# Fitting a helical minibinder to an SRPBCC protein

A tryptophan sits among leucines and arginines on a helix near the end of our target, an SRPBCC family protein from Actinomycetes. That helix and its neighbouring loops and strands offer both greasy and charged surface to a binder.

The target: MGTFEIVRTLPATPERAFAVLGDLAAYGQFQPLTRIRATPGPVRPGWSFVAYTGIGPASVVDRMVVTAWEPGEHFAIVKVGPVLDGWATVHLTPEGEGTRVVWREEIVPRPGWLGRRLGPVSDPLMRWFTGRSLDRMAERAGAR

The starting binder, 69 residues with two helices joined by a loop: SLSELKEELEKMEAKIQAKYAAIAGRVITALKENGGKKLSKEFRNAVKKDFADLVKELEELDKEEAEAQ

Computed backbone of the complex, before any changes:
Amino acid sequence: MGTFEIVRTLPATPERAFAVLGDLAAYGQFQPLTRIRATPGPVRPGWSFVAYTGIGPASVVDRMVVTAWEPGEHFAIVKVGPVLDGWATVHLTPEGEGTRVVWREEIVPRPGWLGRRLGPVSDPLMRWFTGRSLDRMAERAGAR
Amino acid sequence: SLSELKEELEKMEAKIQAKYAAIAGRVITALKENGGKKLSKEFRNAVKKDFADLVKELEELDKEEAEAQ
């Protein structure tokens, strides 16, 4: 399994970019066939959410917990199953009139023997989906 | 028009993601039915091939988007 990184410059201030990128409950707006169920309350370390991608019983279930939360600067999550482990970190730094975003992620399928077998083909897919979502978030952040 | 092209590309992306979810769902179902035990080599190879084919599809979509820019 490999770590992937995506870098984008968003046409928005760090505060605006973070408001879009950190609205984790709204991620279904940026990922096709994806629904989010989130715990109530404000996002902070320990806040959890679940993404369901697909249709009905074929849905991929991805449970996540926020592990770091610094508005305007960075946030991080870990994946806690049932079928995916791993982590993602998102760092924002000012860059001219916009914001440089570095998204790093590692996705570890359960069980480990499966991840080792399928990782070389599944990692490019995950990187691709993440990049498309980030491009949509960039458009949202620039639009107001 | 650019608007029509963007809609078509989004539809193609949704199809790719639906195929990914379907392949992943087949694996999840098989693991549940098999009690979490290691799946047959034939099944694992078929899944790997299906994912690899999907990577080729996303590469074609990226190429088409680049040519349309």

Every structure here, and every gain, loss or tie, is computed rather than measured. Each variant is built on the best design so far, the incumbent, and compared with it. Mutations always refer to the binder, which begins without a reliably modelled position on the target.

## 1. A14Q, Q17M and L58R

With A14Q and Q17M in the first helix and L58R in the second, the binder is predicted to hold the target more loosely. Neither version docks convincingly, so contacts cannot explain the drop.

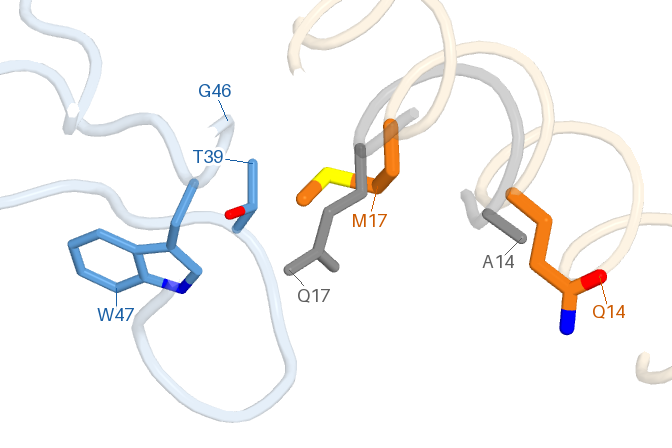
Q17M and A14Q near target Thr39, Gly46 and Trp47, with the old binder laid onto the new pose; old side chains are gray, new ones orange and target residues blue. In every panel, a dashed line is a polar contact in that particular model; only those that persist from model to model count as bonds in the text.

## 2. E13D, A24P and L58V

When E13D, A24P and L58V are introduced, predicted binding declines. Proline tends to disrupt a helix, and aspartate and valine are mediocre helix formers, but with no trustworthy pose this is only a possible cause.

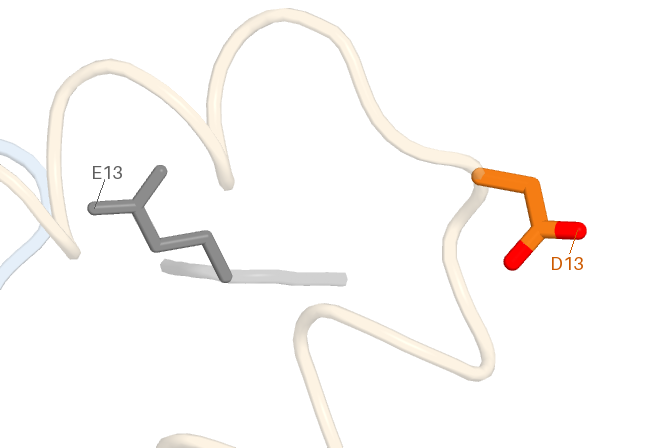
E13D, with the old binder laid onto the new pose and no target residue close enough to draw.

## 3. E10L, E13K and K38A

In the calculations, E10L, E13K and K38A appear to compromise binding. They remove two acids from the first helix and a lysine from the loop. The placement stays uncertain, and no single mutation can be blamed.

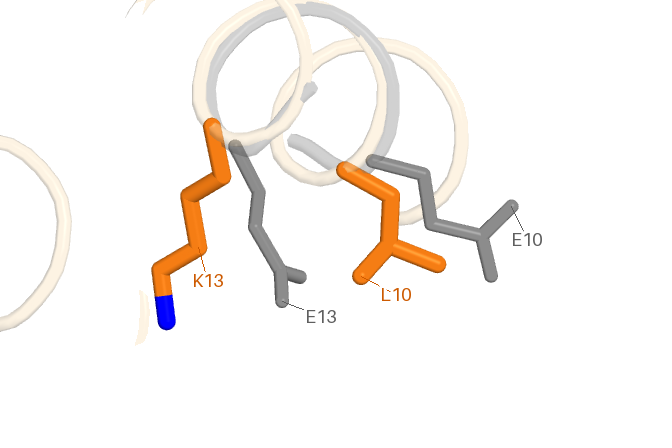
E13K and E10L, with the old binder laid onto the new pose and no target residue within drawing range.

## 4. Y20D, L31Q and L58Q

The set Y20D, L31Q and L58Q roughly matches the incumbent in predicted binding. Three large, mostly hydrophobic side chains turn polar, yet a tie between two poorly placed binders says little about those positions. The starting design stays.

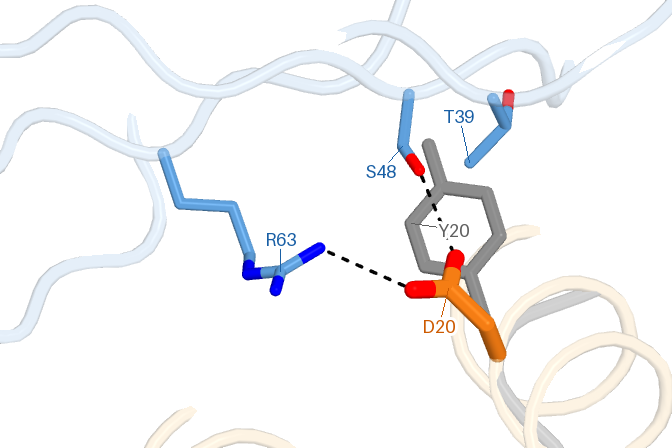
Y20D near target Thr39, Ser48 and Arg63, with the old binder laid onto the new pose.

## 5. K38M, V55I and L58S

Changing K38M, V55I and L58S together seems to hurt modelled binding. The loop loses a charge and the second helix trades hydrophobic bulk between positions, with no dependable complex to interpret.

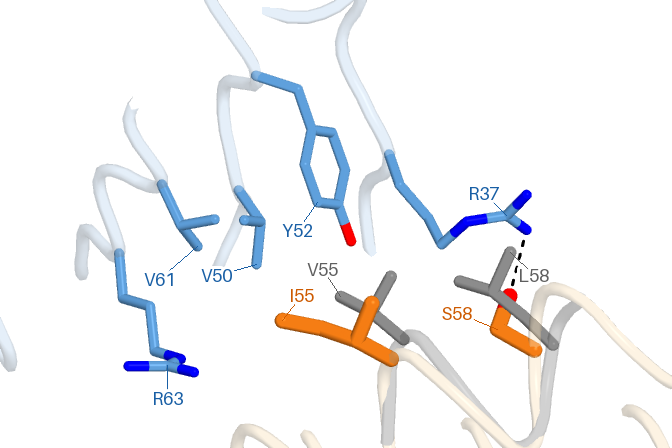
V55I and L58S near target Arg37, Val50, Tyr52, Val61 and Arg63, with the old binder laid onto the new pose.

## 6. A14T

The complex bearing A14T is predicted to be tighter, and a credible pose emerges. Thr14, in the binder's first helix, rests against Leu33 in a target loop. Its small branched side chain may supply surface that alanine lacks, although one contact hardly explains the whole binder settling. This variant becomes the incumbent.

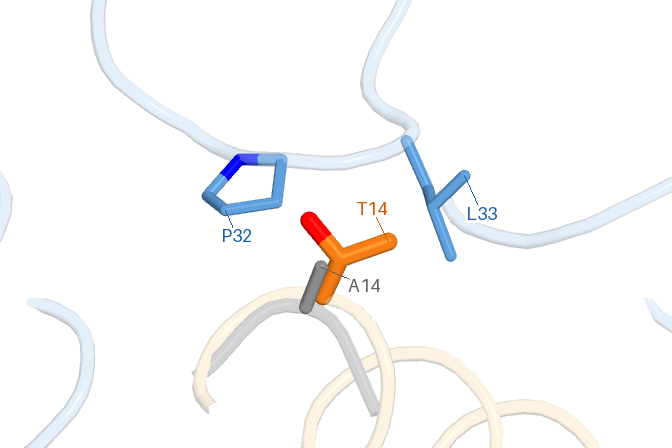
A14T beside target Pro32 and Leu33.

## 7. Q17E

With Q17E, the binder is expected to bind far more loosely. Gln17, in the first helix, hydrogen-bonds to the backbone of target Pro32 and nestles against Pro32, Leu33, Thr53 and Phe129. With glutamate, the pose becomes unreliable. The shape is nearly identical, so the likely problem is a negative charge in a largely nonpolar pocket, along with the loss of a hydrogen-bond donor.

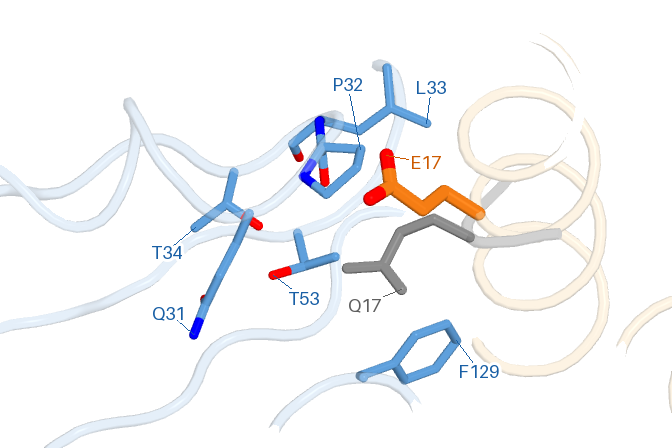
Q17E laid onto the earlier pose, among target Gln31, Pro32, Leu33, Thr34, Thr53 and Phe129.

## 8. Y20M, V55M and L58E

When Y20M, V55M and L58E go in, predicted binding falls steeply and no clear pose survives. The original residues all cover one target helix: Tyr20 meets Met126 and Phe129, Val55 meets Leu125, and Leu58 meets Leu125 and Trp128. Putting an acid on this greasy surface is a plausible culprit, but the three effects cannot be separated.

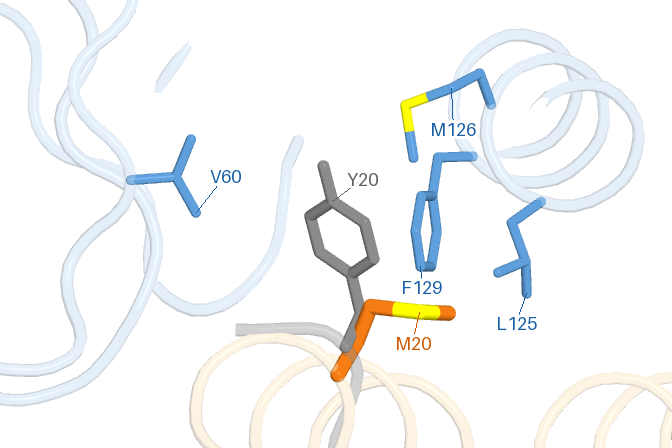
Y20M laid onto the earlier pose, near target Val60, Leu125, Met126 and Phe129.

## 9. E13L

E13L appears to weaken binding in the model. From the first helix, Glu13 lies against target Pro32, Trp128 and Arg132 and forms salt bridges with Arg132 and Arg136. Leucine cannot pair with either arginine, which probably explains why the docking turns doubtful.

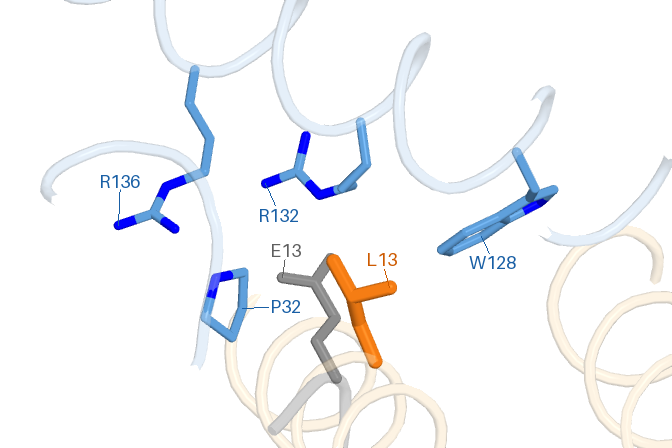
E13L with target Pro32, Trp128, Arg132 and Arg136.

## 10. L58M

L58M outperforms the incumbent by a wide predicted margin and replaces it. In the second helix, methionine touches the same target residues as leucine, Leu125 and Trp128, while binder Phe51 shifts from target Leu125 to Leu118. A flexible, unbranched chain may fit the tryptophan more closely, though the contacts alone do not account for so large a gain.

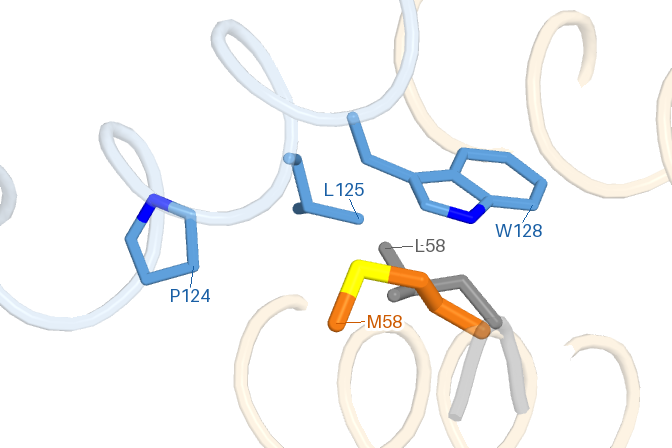
L58M against target Pro124, Leu125 and Trp128.

## 11. L39N

The L39N change seems to hurt predicted binding badly. Leu39, in the binder's loop, leans on target Trp113, and the asparagine version has no convincing pose. A short polar amide is presumably a poor cover for that broad aromatic ring.

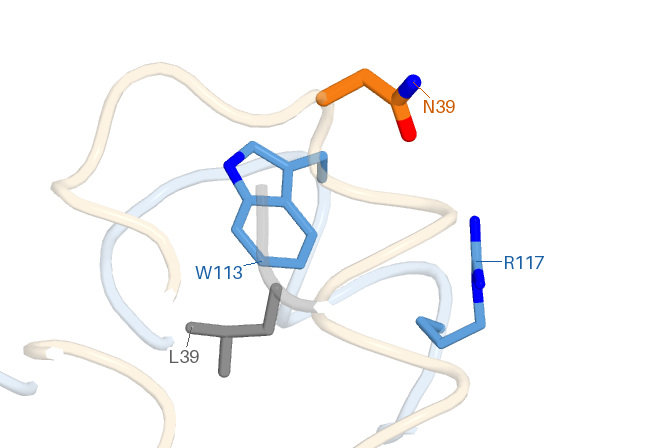
L39N laid onto the earlier pose, near target Trp113 and Arg117.

## 12. T14Q

The complex bearing T14Q is likely looser, according to the model. Threonine contacts target Leu33, whereas the longer glutamine contacts Pro32 instead. With alanine also predicted to be weaker, this position seems to suit a compact branched residue that meets Leu33.

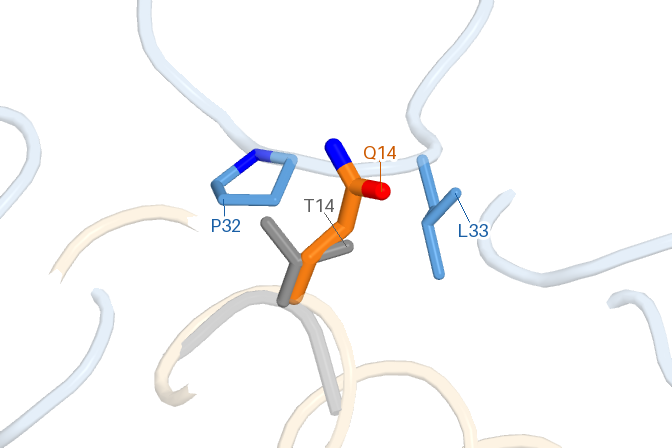
T14Q beside target Pro32 and Leu33.

## 13. F51H

With F51H, the binder is predicted to grip much more weakly. Phe51, in the second helix, sits on target Leu118 and Val121. Histidine keeps Val121 and picks up Ser122 and Leu125 but leaves Leu118, while binder Tyr20 also reaches Leu125. Touching more residues is no guarantee: the polar ring probably pays a price for burial among hydrophobic neighbours.

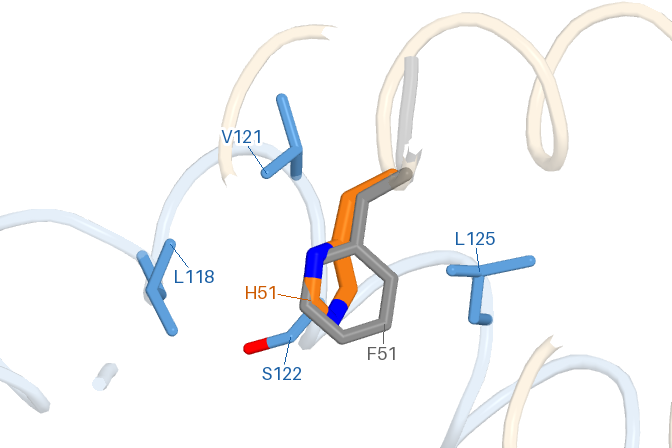
F51H with target Leu118, Val121, Ser122 and Leu125.

## 14. Y20F, A21V and R44L

When Y20F, A21V and R44L are introduced, predicted binding improves, and all three carry forward. In the first helix, Phe20 retains target Met126 and Phe129 and adds Leu125. Val21 settles on the target strand at Thr53 and Gly54, which alanine only grazed. In the second helix, Leu44 keeps arginine's contact with target Trp113 without placing a positive charge near Arg117.

Elsewhere, binder Lys6 gains a salt bridge to target Glu139, and Phe51 loses Leu118. Better nonpolar packing and less repulsion could both contribute.

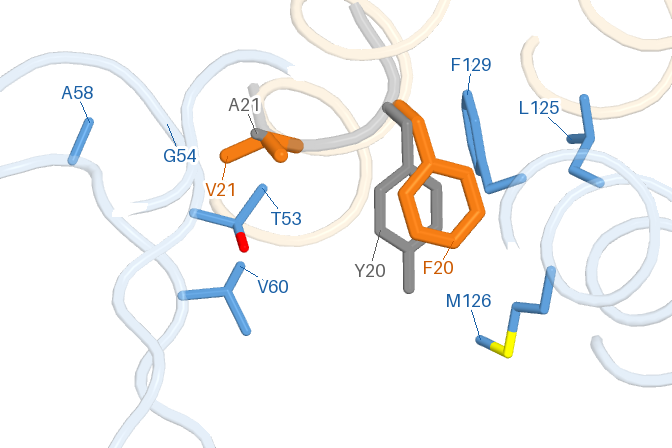
Y20F and A21V among target Thr53, Gly54, Ala58, Val60, Leu125, Met126 and Phe129.

## 15. L31V, L54Y and M58F

L31V, L54Y and M58F appear to compromise modelled binding severely, leaving the placement uncertain. Before the change, binder Leu31 touches target Pro111 and Trp113, Leu54 touches Leu125, and Met58 touches Leu125 and Trp128. Valine may fall short, or the two new rings may crowd the target helix.

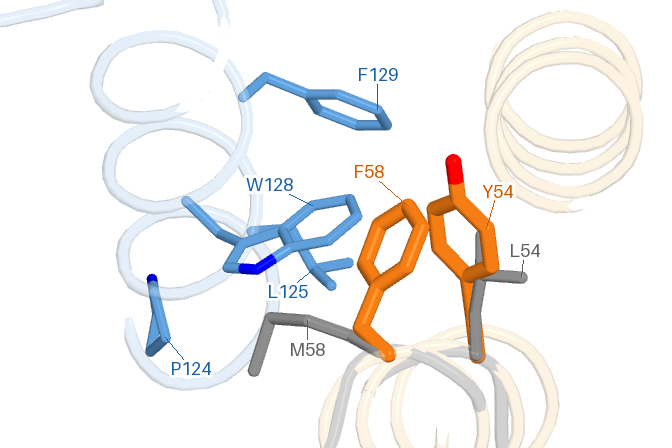
M58F and L54Y near target Pro124, Leu125, Trp128 and Phe129.

## 16. K38E

K38E about matches the incumbent in predicted binding and is not kept. Both loop residues lie against target Trp113, and glutamate replaces a like-charge encounter with Arg117 with a salt bridge. That sounds attractive, but water may screen this charge pair enough that it adds little.

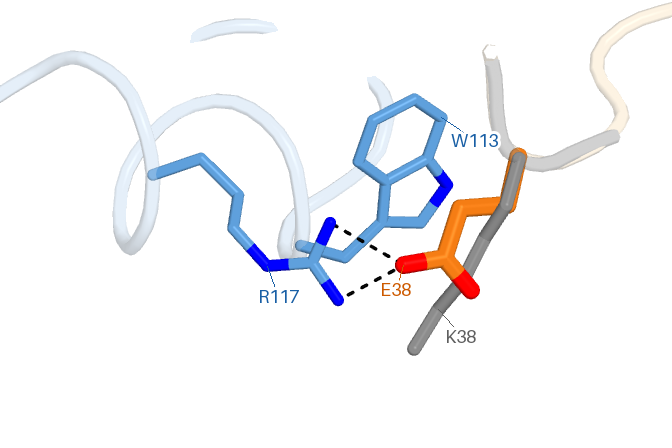
K38E beside target Trp113 and Arg117.

## 17. Q17M, G25L and V47S

The combination Q17M, G25L and V47S seems to help predicted binding, making it the incumbent. Met17 keeps glutamine's packing partners and adds target Gln31, suggesting that this pocket does not require a hydrogen bond. Further along the first helix, Leu25 covers target Ala58, Ser59 and Val60, where glycine made no lasting contact.

In the second helix, Ser47 only brushes target Leu118, which valine had pressed against. Binder Val27 now meets Leu118, Lys48 gains target Val121, and Thr14 loses a contact with Pro32. The added hydrophobic coverage may drive the gain, but no mutation is isolated. Q17M also featured in the weaker first variant, in different company.

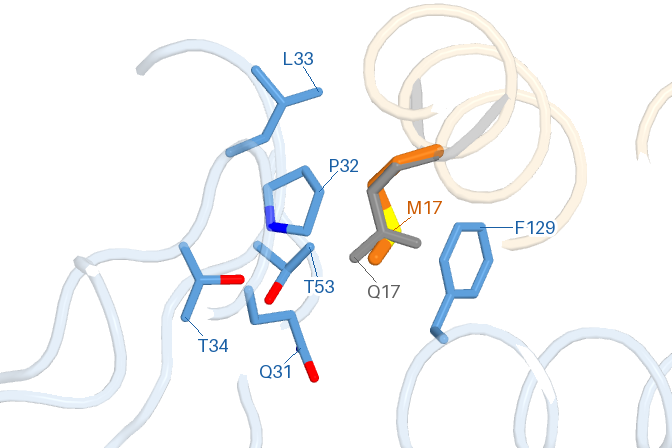
Q17M among target Gln31, Pro32, Leu33, Thr34, Thr53 and Phe129.

## 18. A24Q, L25G and K48E

The complex bearing A24Q, L25G and K48E is predicted to be about as tight as the incumbent's, so the incumbent stays. Gly25 gives up the strand contacts, while Gln24 reaches target Val60, which alanine only skimmed. Glu48 keeps target Val121 and adds a salt bridge to Arg117.

Binder Asn45 also hydrogen-bonds to Arg117, Phe20 gains Ser122, and Ser47 meets Leu118 as Val27 leaves it. Lys38 no longer sits close to Arg117. Gains and losses may simply cancel.

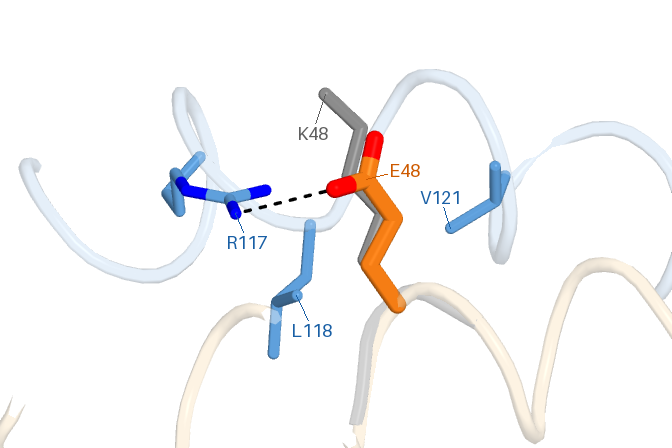
K48E near target Arg117, Leu118 and Val121.

## What this target wants

The best design is variant 17, carrying A14T, Q17M, Y20F, A21V, G25L, R44L, V47S and L58M. It has a confidently modelled interface and is predicted to bind far better than the start.

Its sequence: SLSELKEELEKMETKIMAKFVAIALRVITALKENGGKKLSKEFLNASKKDFADLVKEMEELDKEEAEAQ

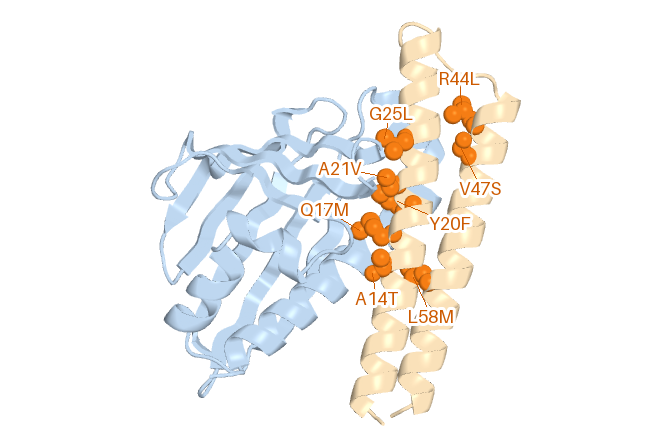
The final complex, with the target pale blue, the binder pale orange and side chains that differ from the start as orange spheres.

The predictions favor a hydrophobic face spread across both binder helices. Phe20, Phe51, Leu54, Val55 and Met58 cover the target helix from Val121 to Phe129, with methionine clearly preferred over leucine beside Trp128. Binder Leu31, Leu39 and Leu44 gather around target Trp113.

Along the first helix, the models favor compact Thr14 against target Leu33 and an uncharged residue at 17. Val21 and Leu25 cover the target's strands, though each arrived in a group and position 25 appears negotiable.

Charge fits at the rim, where binder Glu13 pairs with target Arg132 and Arg136, Glu65 with Arg132, and Lys6 with Glu139. New salt bridges to Arg117 bring no net predicted gain. The calculations argue against removing the acid at 13, adding one at 17, or putting polar residues at 39 or 51, and more tentatively against bulky rings at 54 and 58.